User: How can a small helical protein cover a site where greasy strand residues lie among charged side chains and polar loops? The target is phosphatidylethanolamine-binding protein from Pomacea canaliculata.

Target sequence: MVKYPGGIDVTPGMVLTPTQVKDKPDVSFNADPDSYYTLIMHGTLSFGEIQHWLVVNIPGGDVTKGEEMTAYRGSGPSEGTGLHRYIFLVYRQSGKQEFDIPLIPFNRRQARRNHKVRTLVVRYGLQELVAGNFYQAEYDDYVPIARSTLVD

Starting minibinder, 94 residues: MKKIEKFIKKELKKLTAQEILEFFFKMITLLDFLENKDLKKKFEEELGDIKNKKVKKLIKAVLKLFKKYKVSLQEASQILAEAFIKVYYKKLNR

This is the structural model for those sequences.
């Protein structure tokens, strides 16, 4: 379950605005309390995959207790390009482990480019995809506001 | 459109919950790569990375149907979302 502020419960394929998804959602899933999880949010843009959020070593399904490696950044699709898809994936880890991944703060965009989900899956042994969801979004007036917070 | 959706729902019922998730989100990713010729290499890499043969066969079959009936990216996304909701979420909410 992906729940955005304002009482928005994401159903697969739901059309939302960048304004509605500007702040990180609550993410819940059916989790084993003794397991660790990786949450990935990514978008698919004209140049490939972009990473919007990465939280690793999530204990028992409480995303707030995980290690946020890539800070949440909501949808920012370009004007006139139509609807884009934004995908959430949750993988079960083989155990708690060290992720040797650079931290990406909320105000950086270039480091988010070219992140393949499969690269993470293979490198860190993420064996089981346990949950997923997605929404669609197109440009709205929040996009230029969001882009003004970027330093790169 | 209903014909493709009915086929997908029927085939997904034969899969485990994990296989359904893999199919669905691999399909969404692959569709975005398919629409952009500059991403053809990434499309082929992502398709080749699928290890589950049942999932890979179903993905290829559905991609063929989308091409045969000239299904747009938006239409394909809707078909997949509706099939996923009816099959996977129903299993979760039983």
């Amino acid at each position: 379950m992906v729940k955005y502020p304002g009482g928005i419960d994401v159903t697969p394929g739901m059309v939302l605005t960048p304004t509605q998804v500007k702040d990180k959602p609550d993410v819940s899933f059916n989790a084993d309390p003794d397991s660790y999880y990786t949450l990935i949010m990514h978008g698919t843009l004209s140049f490939g995959e972009i990473q919007h959020w990465l939280v690793v070593n999530i204990p028992g399904g409480d995303v707030t207790k995980g290690e946020e490696m890539t800070a949440y950044r909501g949808s920012g699709p370009s004007e006139g390009t139509g609807l884009h898809r934004y995908i959430f994936l949750v993988y079960r880890q083989s155990g708690k482990q060290e992720f040797d991944i650079p931290l990406i703060p909320f105000n950086r965009r270039q480091a988010r480019r070219n992140h393949k989900v499969r690269t993470l899956v293979v490198r860190y042994g993420l064996q089981e995809l346990v949950a997923g969801n997605f929404y669609q979004a197109e440009y709205d007036d929040y996009v230029p506001i969001a882009r003004s917070t970027l330093v790169d | 459109m209903k014909k493709i959706e009915k086929f997908i729902k029927k085939e997904l019922k034969k899969l485990t919950a994990q296989e359904i998730l893999e199919f669905f989100f691999k399909m969404i990713t692959l569709l975005d790569f398919l629409e952009n010729k500059d991403l053809k290499k990434k499309f082929e890499e992502e398709l080749g990375d699928i290890k589950n043969k049942k999932v890979k066969k179903l993905i290829k079959a559905v991609l063929k149907l989308f091409k045969k009936y000239k299904v747009s990216l938006q239409e394909a996304s809707q078909i997949l979302a509706e099939a996923f909701i009816k099959v996977y979420y129903k299993k979760l909410n039983r």

Reply: It has to bury nonpolar surface while leaving polar groups with partners or water. Every structure and every verdict on binding here comes from computation, not measurement.

User: What does F25->Q/I28->E do in binder helix 2?

Reply: F25 lies against target I87, L89 and G132 through F134, and I28 against target R85, I87 and F134. The trial gives a large predicted loss, with no reliable placement of the binder. Burying an amide and a carboxylate on this mostly nonpolar patch is probably costly.

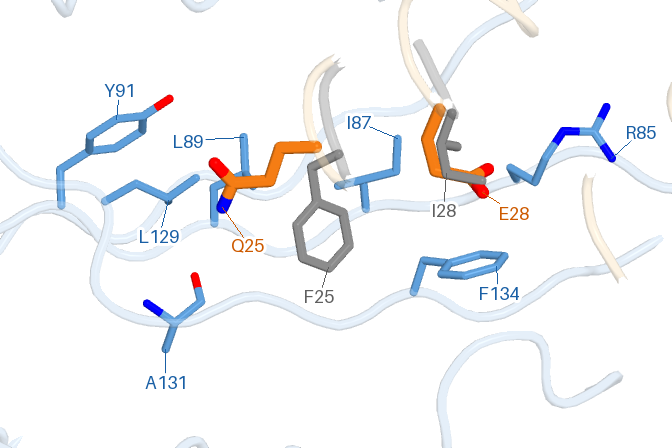
F25->Q/I28->E overlaid on the earlier pose, with old side chains gray, new ones orange, and target residues, including I87, L89 and F134, blue. Each close-up shows one of several predicted models, with close polar atoms joined by dashes; only those that persist from model to model count as bonds in the text.

User: And I28->W/D32->Q?

Reply: One turn from I28, D32 hydrogen-bonds to target T44 and forms a salt bridge with target R85. This pair ranks far worse, and its docking is uncertain. Tryptophan may be too bulky, though neither mutation is tested alone.

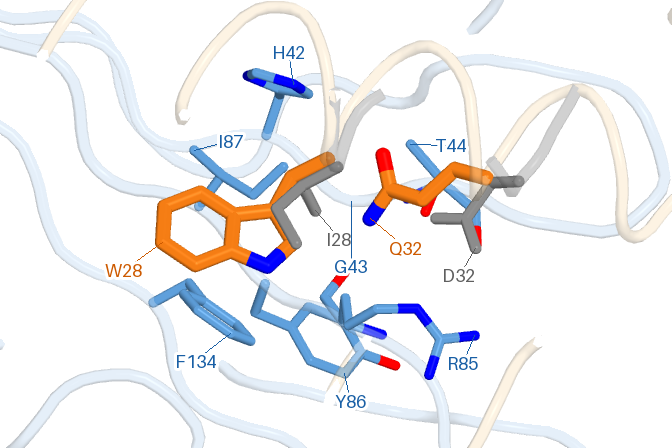
I28->W/D32->Q overlaid on the earlier pose, near target T44, R85 and I87.

User: What about Q18->F/L21->Y, earlier in that helix?

Reply: Q18 rests on target E128, and L21 on target L129, V130 and A131. The variant underperforms in silico. No dependable complex emerges, but the rings may fit this strand poorly.

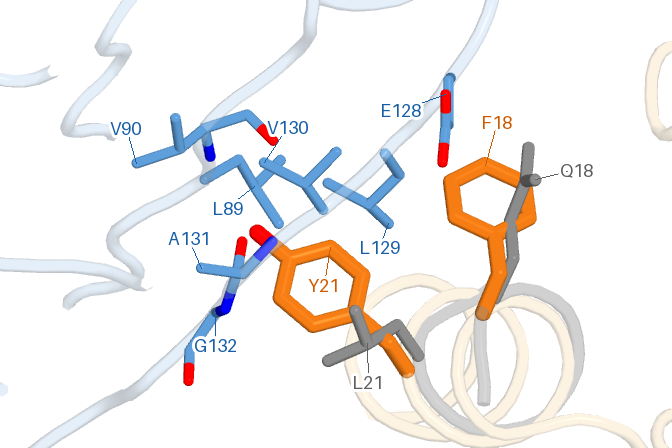
Q18->F/L21->Y overlaid on the earlier pose, along target E128 through G132.

User: How does F33->H/A81->L fare?

Reply: F33 has no consistent target contact, while A81 in helix 5 sits against target P12 and F134. The change is computed to be strongly unfavorable, leaving the binding mode unresolved. Leucine might overfill alanine's space.

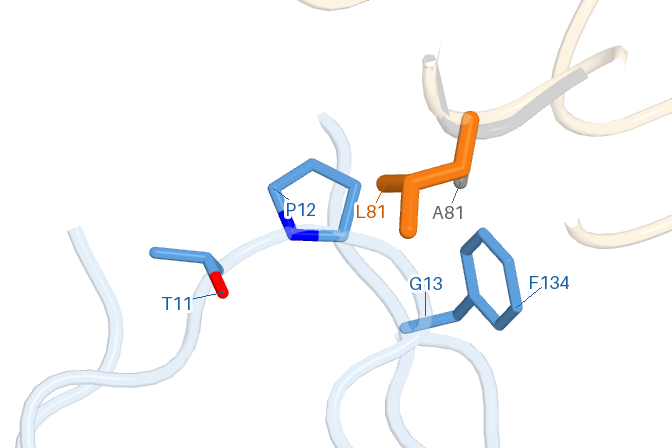
A81->L overlaid on the earlier pose, near target P12 and F134.

User: What happens with D32->N/L73->P?

Reply: D32 holds target T44 and R85, and L73 in helix 5 only grazes that arginine. The result is a large predicted gain and becomes the best design so far. N32 hydrogen-bonds to target T44 and to both the side chain and backbone of R85, while binder F33 now reaches T44. An amide donates as well as accepts hydrogen bonds, which may outweigh the lost salt bridge, although proline could also contribute.

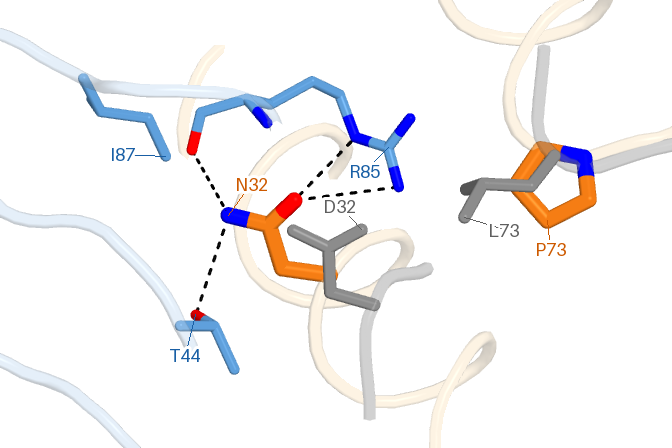
D32->N/L73->P with target T44, R85 and I87.

User: Building on that, N36->H/S77->T?

Reply: Loop residue N36 brushes target L45 and S46, and S77 in helix 5 touches target F134. This ranks better, so both mutations carry forward. H36 settles onto target L45 and S46, while T77 keeps F134 and adds packing and a hydrogen bond to target R85. Both slightly larger side chains plausibly fill gaps while staying polar.

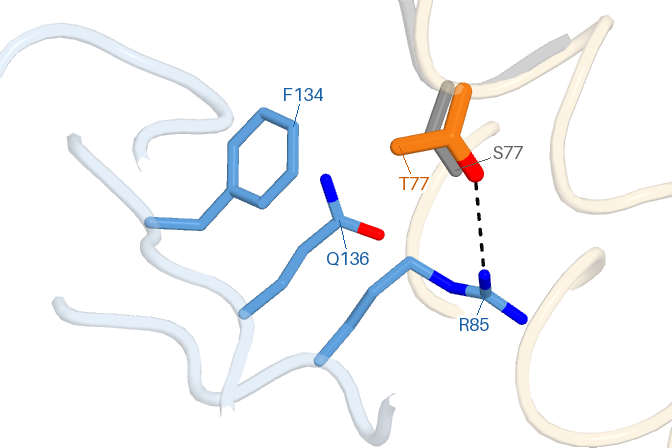
S77->T with target R85, F134 and Q136.

User: What comes of F25->Y/E35->I?

Reply: F25 covers the nonpolar patch, and E35 in helix 2 pairs with target R85. The variant is a poorer predicted binder. Y25 keeps target I87 and L89 but trades G132 through F134 for V117, and I35 only skims target L83 and R85. Either the added hydroxyl or the missing salt bridge could be responsible, despite new polar contacts elsewhere.

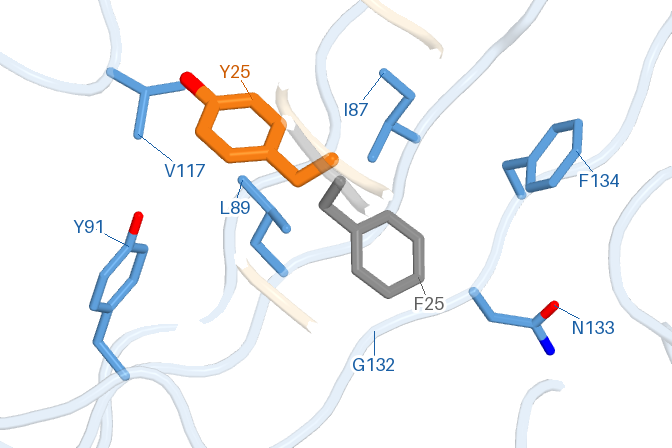
F25->Y with target I87, L89, V117 and F134.

User: And E22->Q/E46->Q?

Reply: E22 in helix 2 scarcely meets target L129, and E46 in helix 3 sits near the like-charged target E49. Neutralizing both ranks far worse, with no trustworthy pose. The contacts don't explain this.

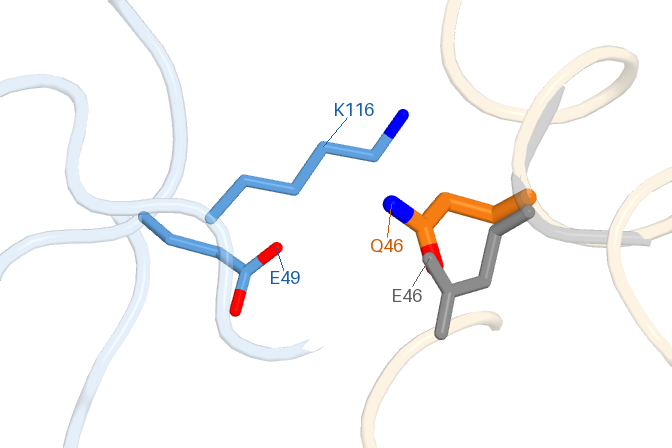
E46->Q overlaid on the earlier pose, near target E49 and K116.

User: How about F25->M/T29->I?

Reply: F25 spans the patch around target L89, while T29, a turn along, lightly touches target H42 and I87. The pair outperforms the best design so far in silico and replaces it. M25 contacts target L89, L129, G132 and N133, I29 takes over target I87, and binder K42 gains a salt bridge to target E49. A flexible chain and a branched one may share this surface better than one ring covers it.

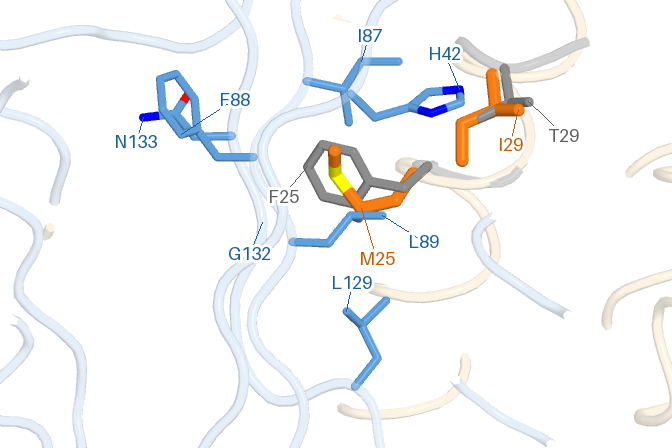
F25->M/T29->I with target I87, L89, L129 and N133.

User: What does K9->E/D38->N do?

Reply: K9 in helix 1 has no lasting target contact, and loop residue D38 grazes target S46. The ranking is essentially unchanged, and neither is kept. N38 hydrogen-bonds to the S46 backbone while binder L39 loses that serine, possibly an even trade.

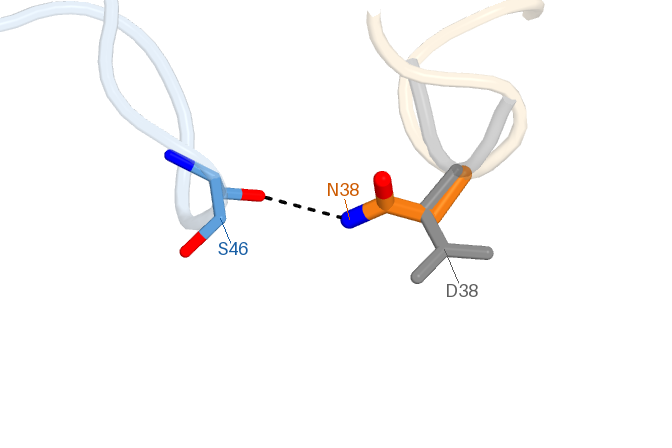
D38->N beside target S46.

User: And F33->K/A81->R?

Reply: F33 now lies against target T44 and E49, and A81 against target F134. The predicted loss is large, with no settled docking. Long, charged side chains probably fit poorly at one or both positions.

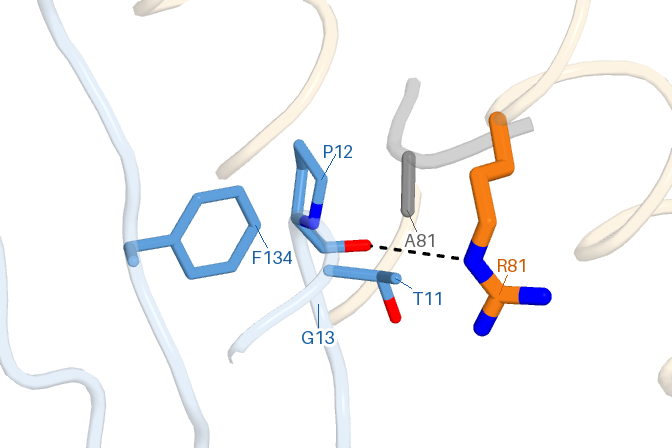
A81->R with target P12, G13 and F134.

User: What if the pair is D38->N/A81->R?

Reply: D38 skims target S46, and A81 meets target F134. This ranks far worse and gives no reliable complex. Since D38->N is tolerated alongside K9->E, arginine is the likely cause, perhaps through crowding.

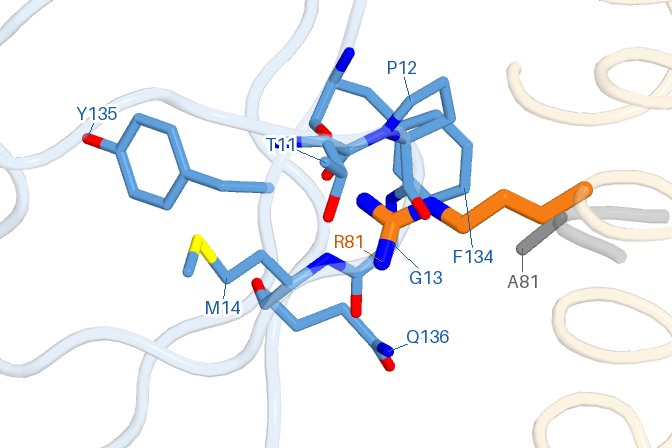
A81->R overlaid on the earlier pose, near target P12, M14 and F134.

User: How does E35->Q/T77->E turn out?

Reply: Both original residues engage target R85, and T77 also touches target F134 and Q136. The trial is computed to be highly unfavorable, and the binder's placement is uncertain. Glutamate may not fit threonine's compact niche, and glutamine gives up a salt bridge.

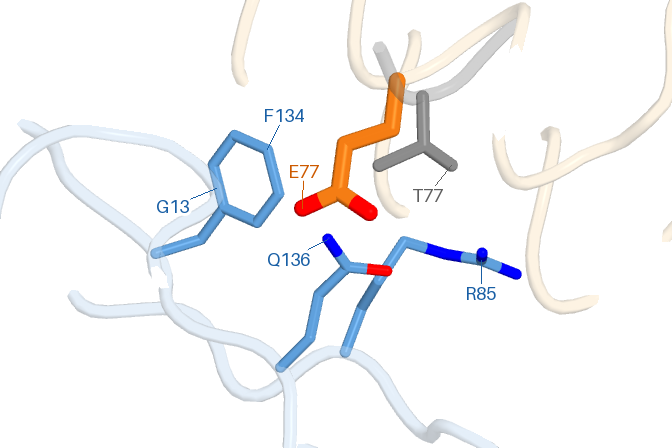
T77->E overlaid on the earlier pose, near target R85, F134 and Q136.

User: What about D49->Y/R94->Y?

Reply: D49 in helix 3 forms salt bridges with target K116 and R118, while terminal R94 has no steady partner on the target. The variant ranks about level and is not retained. Y49 lies against R118, so ring packing may offset the lost charge pairs.

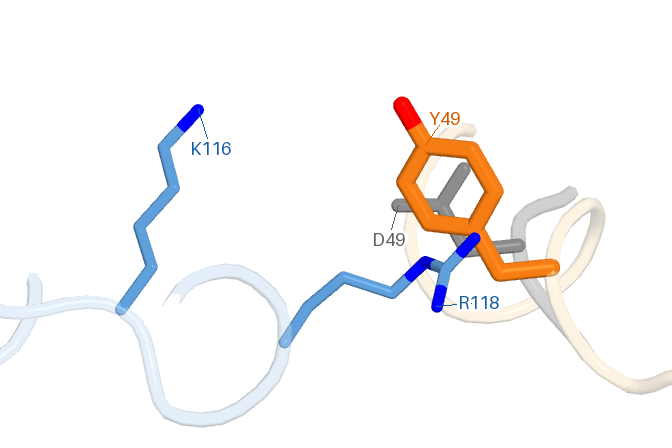
D49->Y with target K116 and R118.

User: And L39->F/A81->Y?

Reply: Loop residue L39 touches target S46 and G48, and A81 touches target F134. This is a much poorer predicted binder. F39 adds target T44 and L45, but Y81 meets target P12 instead of F134, and binder I28 and L31 lose their contacts with target R85. The extra bulk seems to shift the interface.

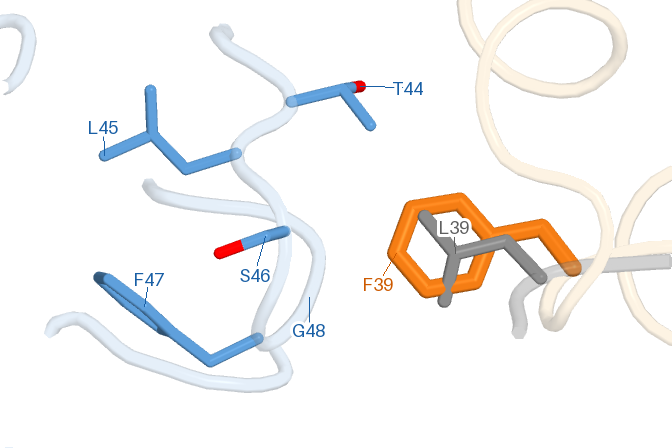
L39->F along target T44 through G48.

User: What happens with A81->G/F84->L in helix 5?

Reply: A81 rests on target F134, and F84 on target P12 and G132. Trimming both brings a predicted loss. G81 hardly reaches the target, L84 keeps only P12, and binder Y89 loses its hydrogen bond to the target V10 backbone. The helix probably packs too loosely.

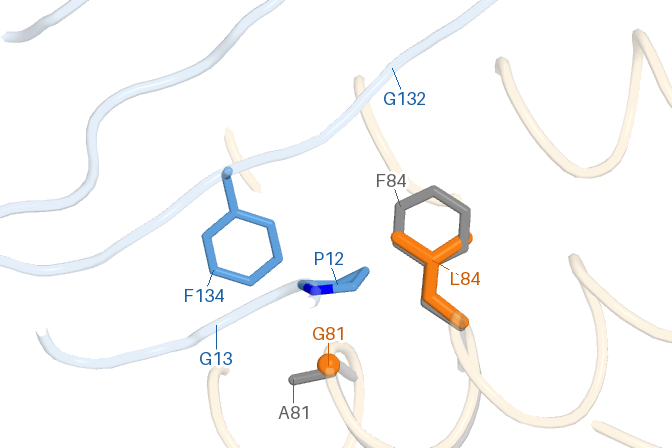
A81->G/F84->L with target P12, G132 and F134.

User: How does Q18->R/L21->R fare?

Reply: Q18 now only brushes target E128 and L129, while L21 covers target L129 through A131. The pair ranks worse. R18 leans on E128 and R21 hydrogen-bonds to the backbone of target L129 and V130, but binder L39, K42 and Y89 lose contacts. The new bonds may not repay the cost of partly burying a charge.

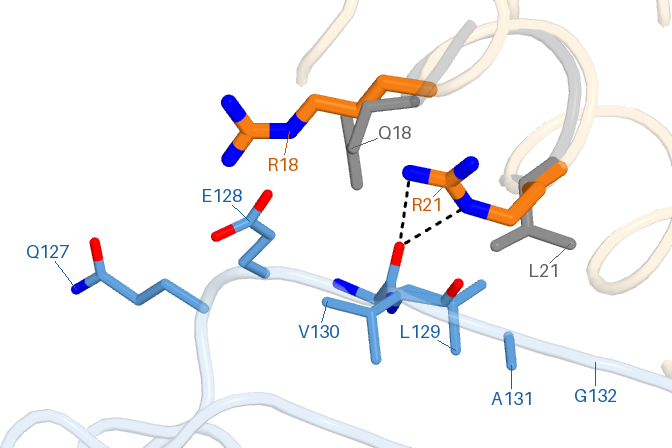
Q18->R/L21->R along target Q127 through G132.

User: And H36->V/Q74->W?

Reply: H36 lies on target L45 and S46, and Q74 in helix 5 grazes target L83. The variant underperforms in silico. V36 keeps only S46, W74 merely skims target L83 and Q136, and binder L39 and K42 lose some packing. Tryptophan apparently adds too little to offset the looser loop.

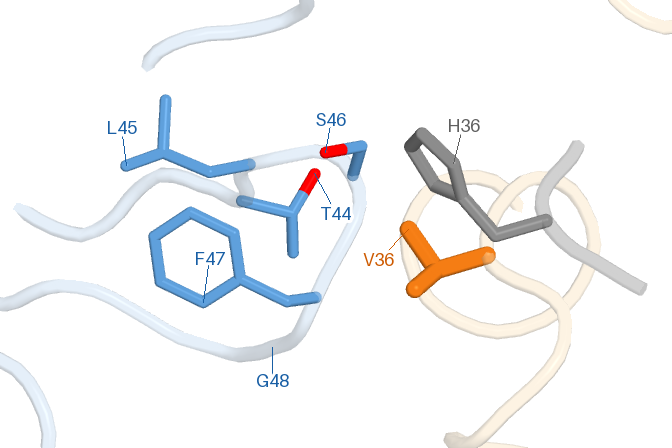
H36->V beside target L45 and S46.

User: Which design is best overall?

Reply: The one carrying F25->M/T29->I/D32->N/N36->H/L73->P/S77->T, a far better predicted binder than the start, with a confidently modelled interface.

Final sequence: MKKIEKFIKKELKKLTAQEILEFFMKMIILLNFLEHKDLKKKFEEELGDIKNKKVKKLIKAVLKLFKKYKVSPQEATQILAEAFIKVYYKKLNR

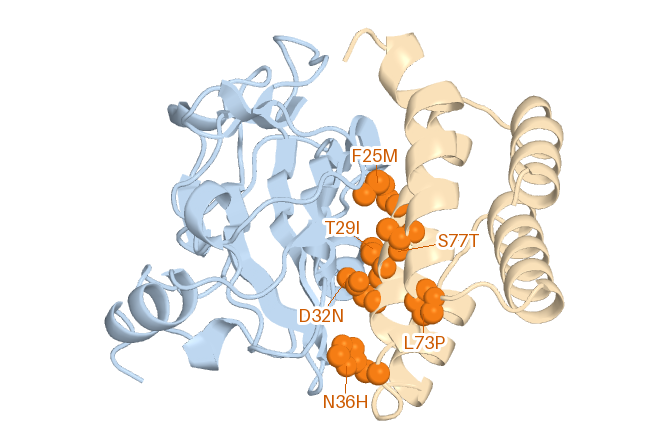
The final complex, with the target pale blue, the binder pale orange and the mutated side chains as orange spheres.

User: So what does this target want from a binder?

Reply: The predictions favor aliphatic side chains at binder positions 21, 28 and 29, with methionine at 25, over the target strands bearing I87, L89 and L129 through F134. Around target R85 they favor a polar set: binder N32, E35 and T77. Binder H36 and L39 cover the target's S46 loop, while alanine at 81 sits against target F134 and binder F84, I85 and Y89 cover target P12. Helix 3 supplies salt bridges, though those from binder D49 appear replaceable.

They disfavor charge on the nonpolar patch, bulk at binder 28 or 81, glutamate at 77, trimming 81 and 84 together, and neutralizing 22 and 46 together. Because the mutations come in pairs, each single-position preference remains an inference.